Mutating a minibinder against a Bacteroidota toxin

The surface this 93-residue helical minibinder covered on its target, a toxin from Bacteroidota, was a patch of strands bordered by loops and a bit of helix. All structures and binding effects described here were computed, not measured.

Target sequence: MVTKEVVEAFLKEFHQKLKIFSIIFRDDRGKNAQTLAELEITPKYRETVIKEIKVEDYCQGPIVDTLNHMGDMWVFGKDIKGQEVYIKISLGQENTNTICVSFHIAEYKMNYKFKGEKQ

Starting binder: SMSEAELEALIKKKVRALMKVLKEMGYLDPEREKFFEDALNSPEFDAEKMAEELHSFLQDLEGLTKEERKAIKAAFQEVIKVNEKIEAVKAAQ

Computed backbone of the complex, before any changes:
Amino acid sequence: MVTKEVVEAFLKEFHQKLKIFSIIFRDDRGKNAQTLAELEITPKYRETVIKEIKVEDYCQGPIVDTLNHMGDMWVFGKDIKGQEVYIKISLGQENTNTICVSFHIAEYKMNYKFKGEKQ
Amino acid sequence: SMSEAELEALIKKKVRALMKVLKEMGYLDPEREKFFEDALNSPEFDAEKMAEELHSFLQDLEGLTKEERKAIKAAFQEVIKVNEKIEAVKAAQ
């Protein structure tokens, strides 16, 4: 079971690693590139959004990556200009960049497990 | 009212229907199909985890036509409806 504390620990490590090794975007002419154009935001602003992800934004993860060796993937949601944006990120391999796997307008309603008043 | 075991059988049926739709449209490669089939046949099957895995897979699909998106959403909604009933039964116990 994924707890709030587990997500907080992931985000702490992710943000620290992002600061040291930076982040790459898996943007193979897909939804991620279209999202920047549709929202009229810059790649720099997209990175800022990712740096500000909080535990309340958590939706799903870890998702095991058996195909691409990117490590576990974690899903968050953010509101950008009134649009719900689906964000999937990973720590990546040891001593290398972090990875943003997905950054696009959500196709399906996202469920936030820690948003709002919590016990 | 359906038991948890009956709902589990129902959600597996709905998941297989969604997989059939995806496969017929060309969006379900053999490796992903095997992943879902293995999960469906596992004694450790977890309906909520299955719904979350499908949600993640569907979110990143690209190149869908309007009609394909509509059909996939309808099939996925059936999975979600049964999962909600399963969670309700678990919460009542």

At the start, binder helix 3 lay across target K88, S102 and H104, while helix 4 met target E107 and Y108. Below, residues belong to the binder unless labelled as the target's.

1. E53Q sent predicted affinity sharply up from the starting design. On helix 3, the glutamate had only grazed target Q60 and I63, whereas glutamine hydrogen-bonded to the backbone of target V64. An amide can donate a hydrogen bond where a carboxylate cannot, which may explain the fit. F35 also settled against target V64 and T66, and H55 bonded to target Q60. This became the running best.

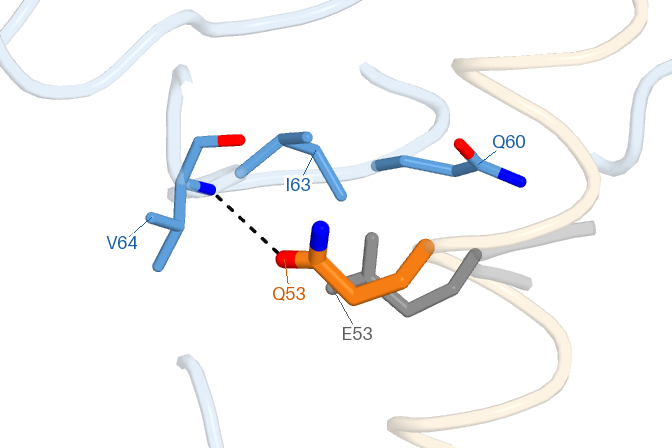
E53Q with the old side chain in gray, the new one in orange, and target Q60, I63 and V64 in blue. Each close-up shows one of several predicted models, with close polar atoms joined by dashes; the text counts only contacts that most of the models share.

2. Predicted affinity after R32V stood above that of the running best. This helix 2 position traded arginine's contact with target L67 for valine's with target T66. A compact, nonpolar side chain plausibly suited these uncharged loop residues better than a long, charged one. R32V was carried forward with E53Q.

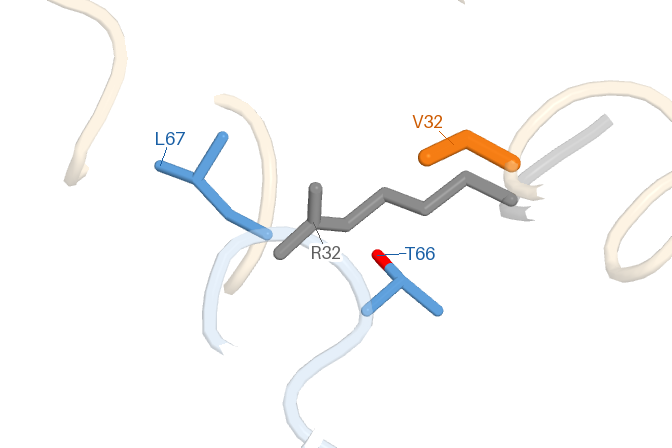
R32V beside target T66 and L67.

3. K73R was expected to leave binding about as it was. On helix 4, arginine kept lysine's contact with target Y108 and added a salt bridge to target E107 and a hydrogen bond to its backbone. The extra contacts brought no evident benefit, and the mutation was not kept.

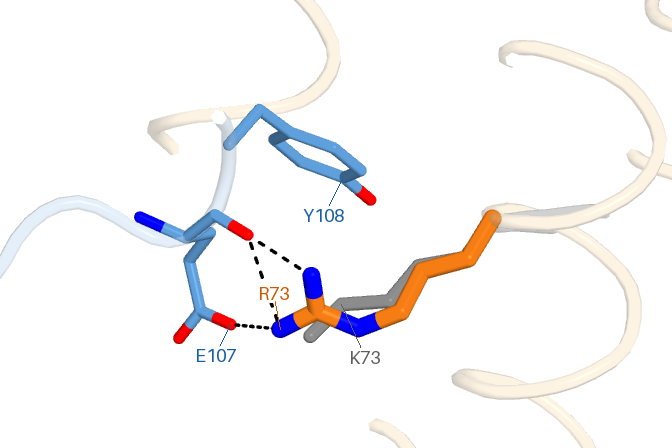
K73R beside target E107 and Y108.

4. The V32Y/E52W/E62Q variant was modelled as a far worse binder than the running best. Y32 touched target T66 and L67. W52, on helix 3, spread over target V2, Q60, G61 and I63, but the salt bridges from E52 and E48 to target K113 disappeared. Loop residue 62 moved its hydrogen bonding from the backbone of target G30 and K31 to that of target R29. No single mutation could be blamed.

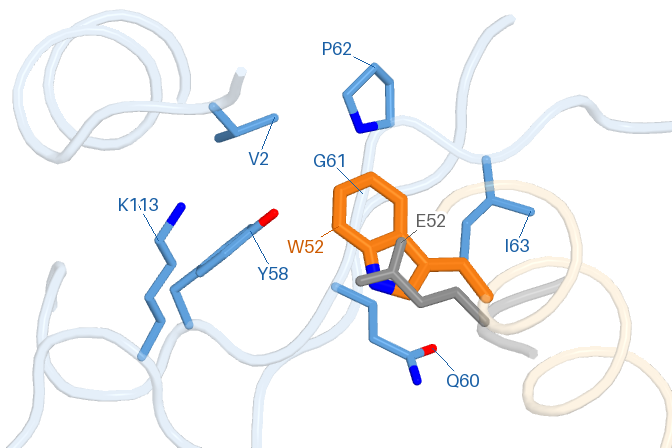
E52W among target residues including V2, Q60, G61, I63 and K113.

5. Judged against the running best, F57H conferred essentially no change in predicted binding. The helix 3 phenylalanine had rested on target L67, while histidine found no lasting partner. That contact seemed dispensable, or was offset by new packing from H55 and S56. F57 stayed.

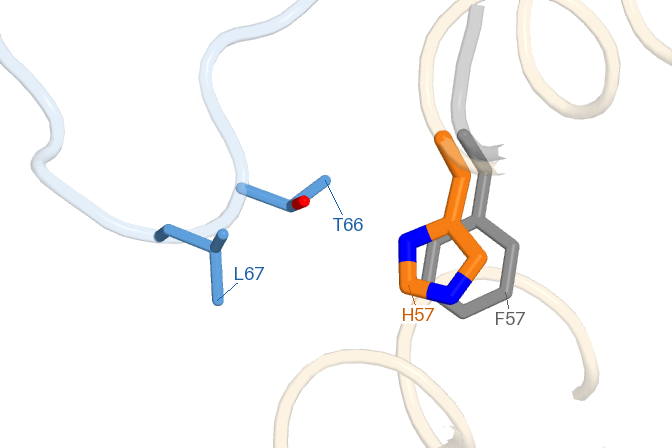
F57H near target T66 and L67.

6. E62Y brought predicted affinity down. Tyrosine leaned on target R29 and K31 but gave up glutamate's hydrogen bonds to the backbone of target G30 and K31, and Q53 lost its bond to target V64. Ring packing was apparently a poor substitute for those polar contacts.

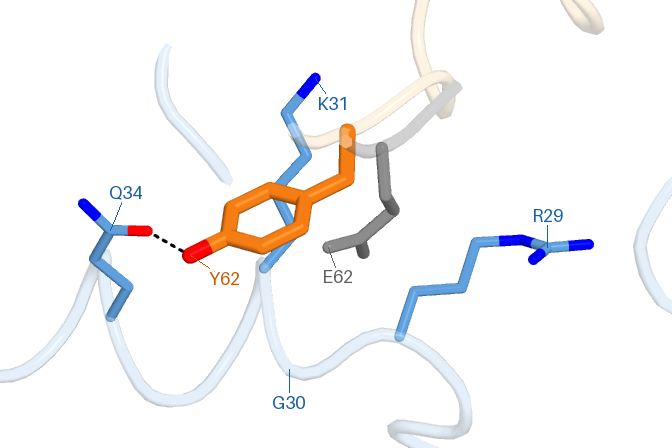
E62Y with target R29, G30, K31 and Q34.

7. Computed affinity after H55Q stood about level with that of the running best. The helix 3 histidine had touched target Y86 and hydrogen-bonded to target Q60 and the backbone of target K109. Glutamine simply lay against target Y108, suggesting those bonds gave little net advantage. H55 was retained.

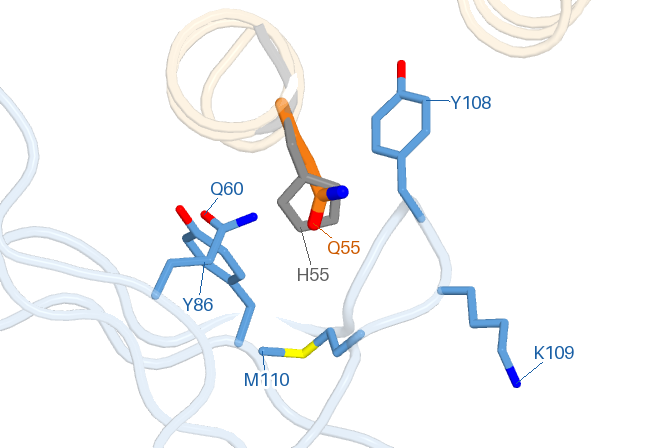
H55Q with target Q60, Y86, Y108 and K109.

8. F36N/L58Y/E62Q was expected to weaken binding greatly. Beforehand, F36 on helix 2 had no persistent target contact, L58 on helix 3 touched target Y108, and E62 bonded to target G30 and K31. The variant could not be placed reliably on the target, so its contacts offered no explanation.

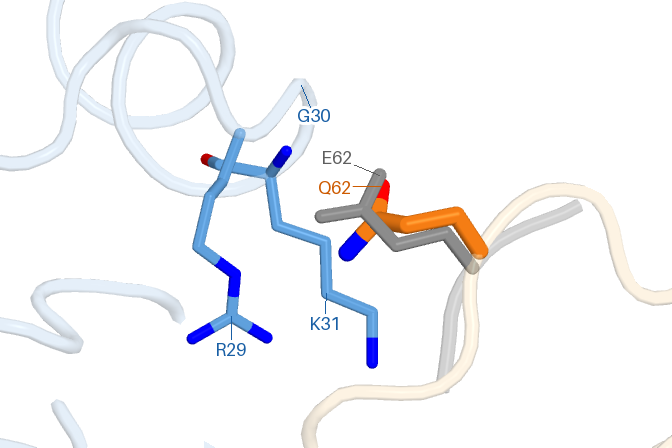
E62Q near target R29, G30 and K31, with the variant laid onto the earlier design's pose.

9. The V15A variant was predicted to be about as good a binder as the running best. Neither side chain engaged the target from this helix 1 position, which fitted the neutral result, although some contacts shifted elsewhere. It was not carried forward.

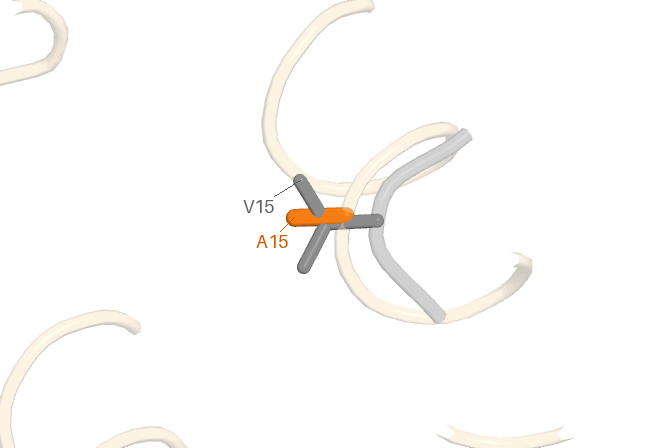
V15A, with no target residue close enough to draw.

10. Against the running best, E52Q made little difference to modelled binding. Glutamine still touched target Q60, but the salt bridges from E52 and E48 to target K113 were lost. They seemed to contribute little, as is common for ion pairs in water, so their loss alone probably did not explain trial 4. E52 stayed.

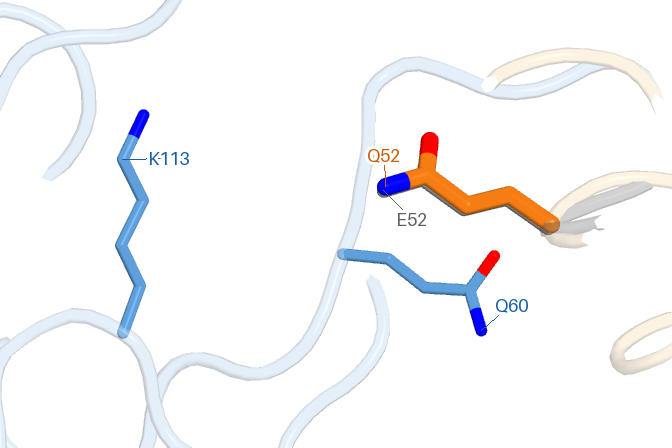
E52Q beside target Q60 and K113.

11. V32R/Q53E/F76Y drove predicted affinity far down. R32 only brushed target L67, E53 lacked the bond to target V64, and F35 left target V64 and T66. On helix 4, Y76 met target Y108 as phenylalanine had. Undoing both earlier gains was the likely cause, though the effect of F76Y was not isolated.

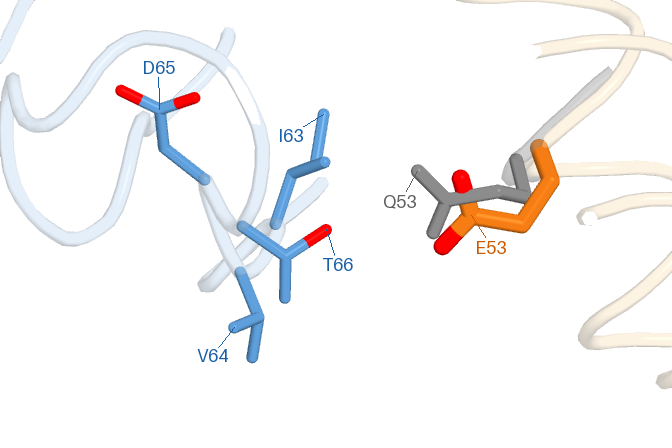
Q53E alongside target I63, V64, D65 and T66.

12. Predicted affinity after L58V stood roughly even with that of the running best. Valine still reached target Y108, so a smaller hydrophobic side chain appeared sufficient. The running best kept its leucine.

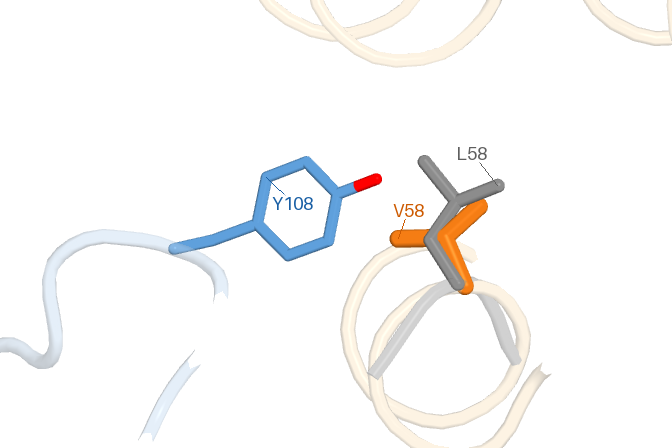
L58V next to target Y108.

13. D60L was expected to weaken binding severely. The helix 3 aspartate had formed salt bridges with target R29 and K88 and hydrogen bonds with target S102 and H104, despite lying near the like-charged target D65. No trustworthy pose emerged for the variant. Leucine's side chain can make none of those bonds, so it probably removed a polar anchor.

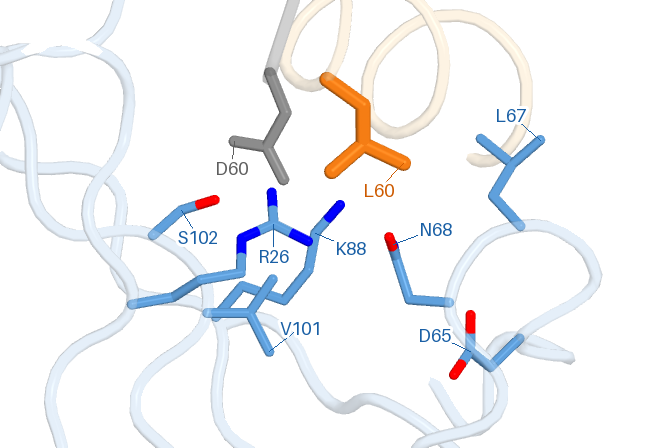
D60L among target residues including R26, D65, K88 and S102.

14. The S56W variant was computed to be a far worse binder than the running best. Serine, on helix 3, had hydrogen-bonded to target K88. Tryptophan instead pressed against target I63, D65 and K88, while V32 lost target T66 and F35 lost target V64 and T66. Its bulk may have pushed helix 2 away from that loop.

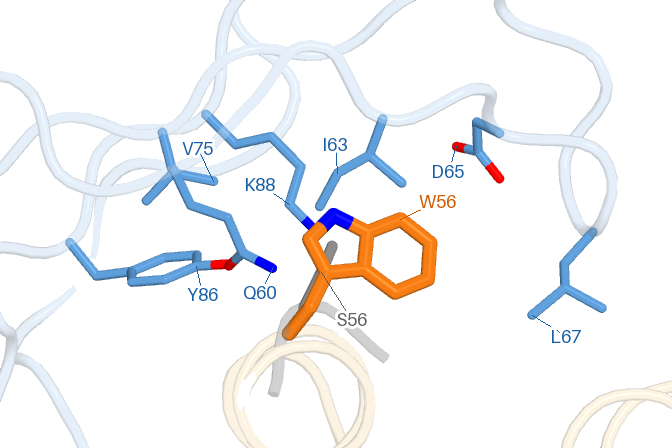
S56W among target residues including I63, D65 and K88.

15. Compared with the running best, K73I conferred diminished predicted binding. Isoleucine touched target Y108 just as lysine had, so the contacts did not explain the drop. Since arginine was tolerated, a positive charge near target E107 may have mattered.

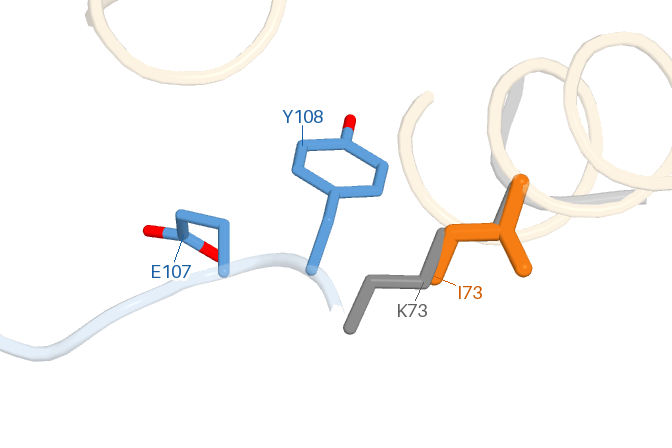
K73I beside target E107 and Y108.

16. H55Y sent predicted affinity steeply down. Tyrosine covered target Q60, Y86 and Y108 and bonded to the backbone of target Y108 and K109, but lost the hydrogen bond to target Q60. V32, F57 and E62 also lost contacts. Glutamine had shed the same bond harmlessly, so the larger ring was the more plausible problem.

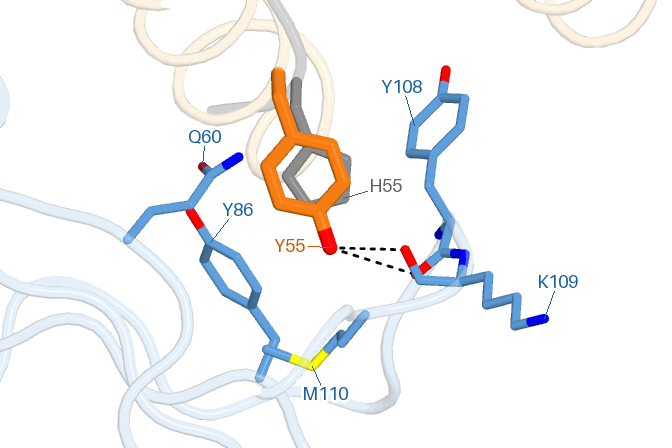
H55Y with target Q60, Y86, Y108 and K109.

17. Modelled affinity after Q59E/K73R/E84D stood above that of the running best. On helix 3, E59 kept glutamine's contacts, including hydrogen bonds to the backbone of target E107 and Y108, and added packing against target H104 and A106. R73 again paired with target E107, while position 84 on helix 4 had no stable target contact before or after. Carboxylates accept backbone hydrogen bonds well, and K73R alone had been neutral, but nothing isolated Q59E, so the gain belonged to the combination. All three were kept.

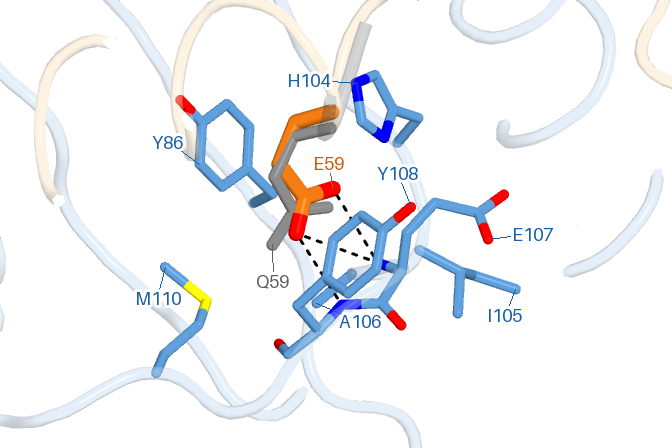
Q59E with target Y86, H104, A106, E107 and Y108.

The overall best design carried R32V/E53Q/Q59E/K73R/E84D. It had a confidently modelled interface and was predicted to bind far better than the start.

Final binder: SMSEAELEALIKKKVRALMKVLKEMGYLDPEVEKFFEDALNSPEFDAEKMAEQLHSFLEDLEGLTKEERKAIRAAFQEVIKVNDKIEAVKAAQ

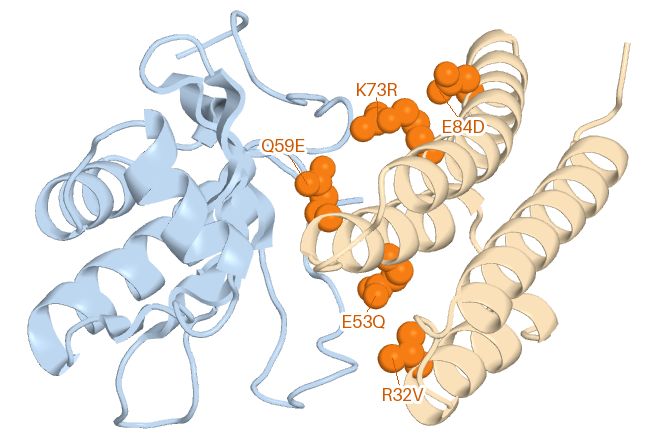
The final complex, with the target in pale blue, the binder in pale orange and side chains that differ from the start as orange spheres.

For this target, the predictions favored a polar center on helix 3: aspartate at 60 facing target R29, K88, S102 and H104, a small hydrogen-bonding residue at 56, and glutamine at 53 for the backbone of target V64. Around it, they favored compact valine at 32, glutamate at 62 for the backbone of target G30 and K31, and lysine or arginine at 73 near target E107. Glutamate at 59 was favored as part of a combination. Hydrophobic residues at 58 and 76 flanked target Y108, and F35 covered target V64 and T66.

The salt bridges to target K113 and the phenylalanine at 57 looked negotiable. The predictions argued against large aromatics at 55, 56 and 62, and against swapping the charges at 60 or 73 for hydrophobic side chains.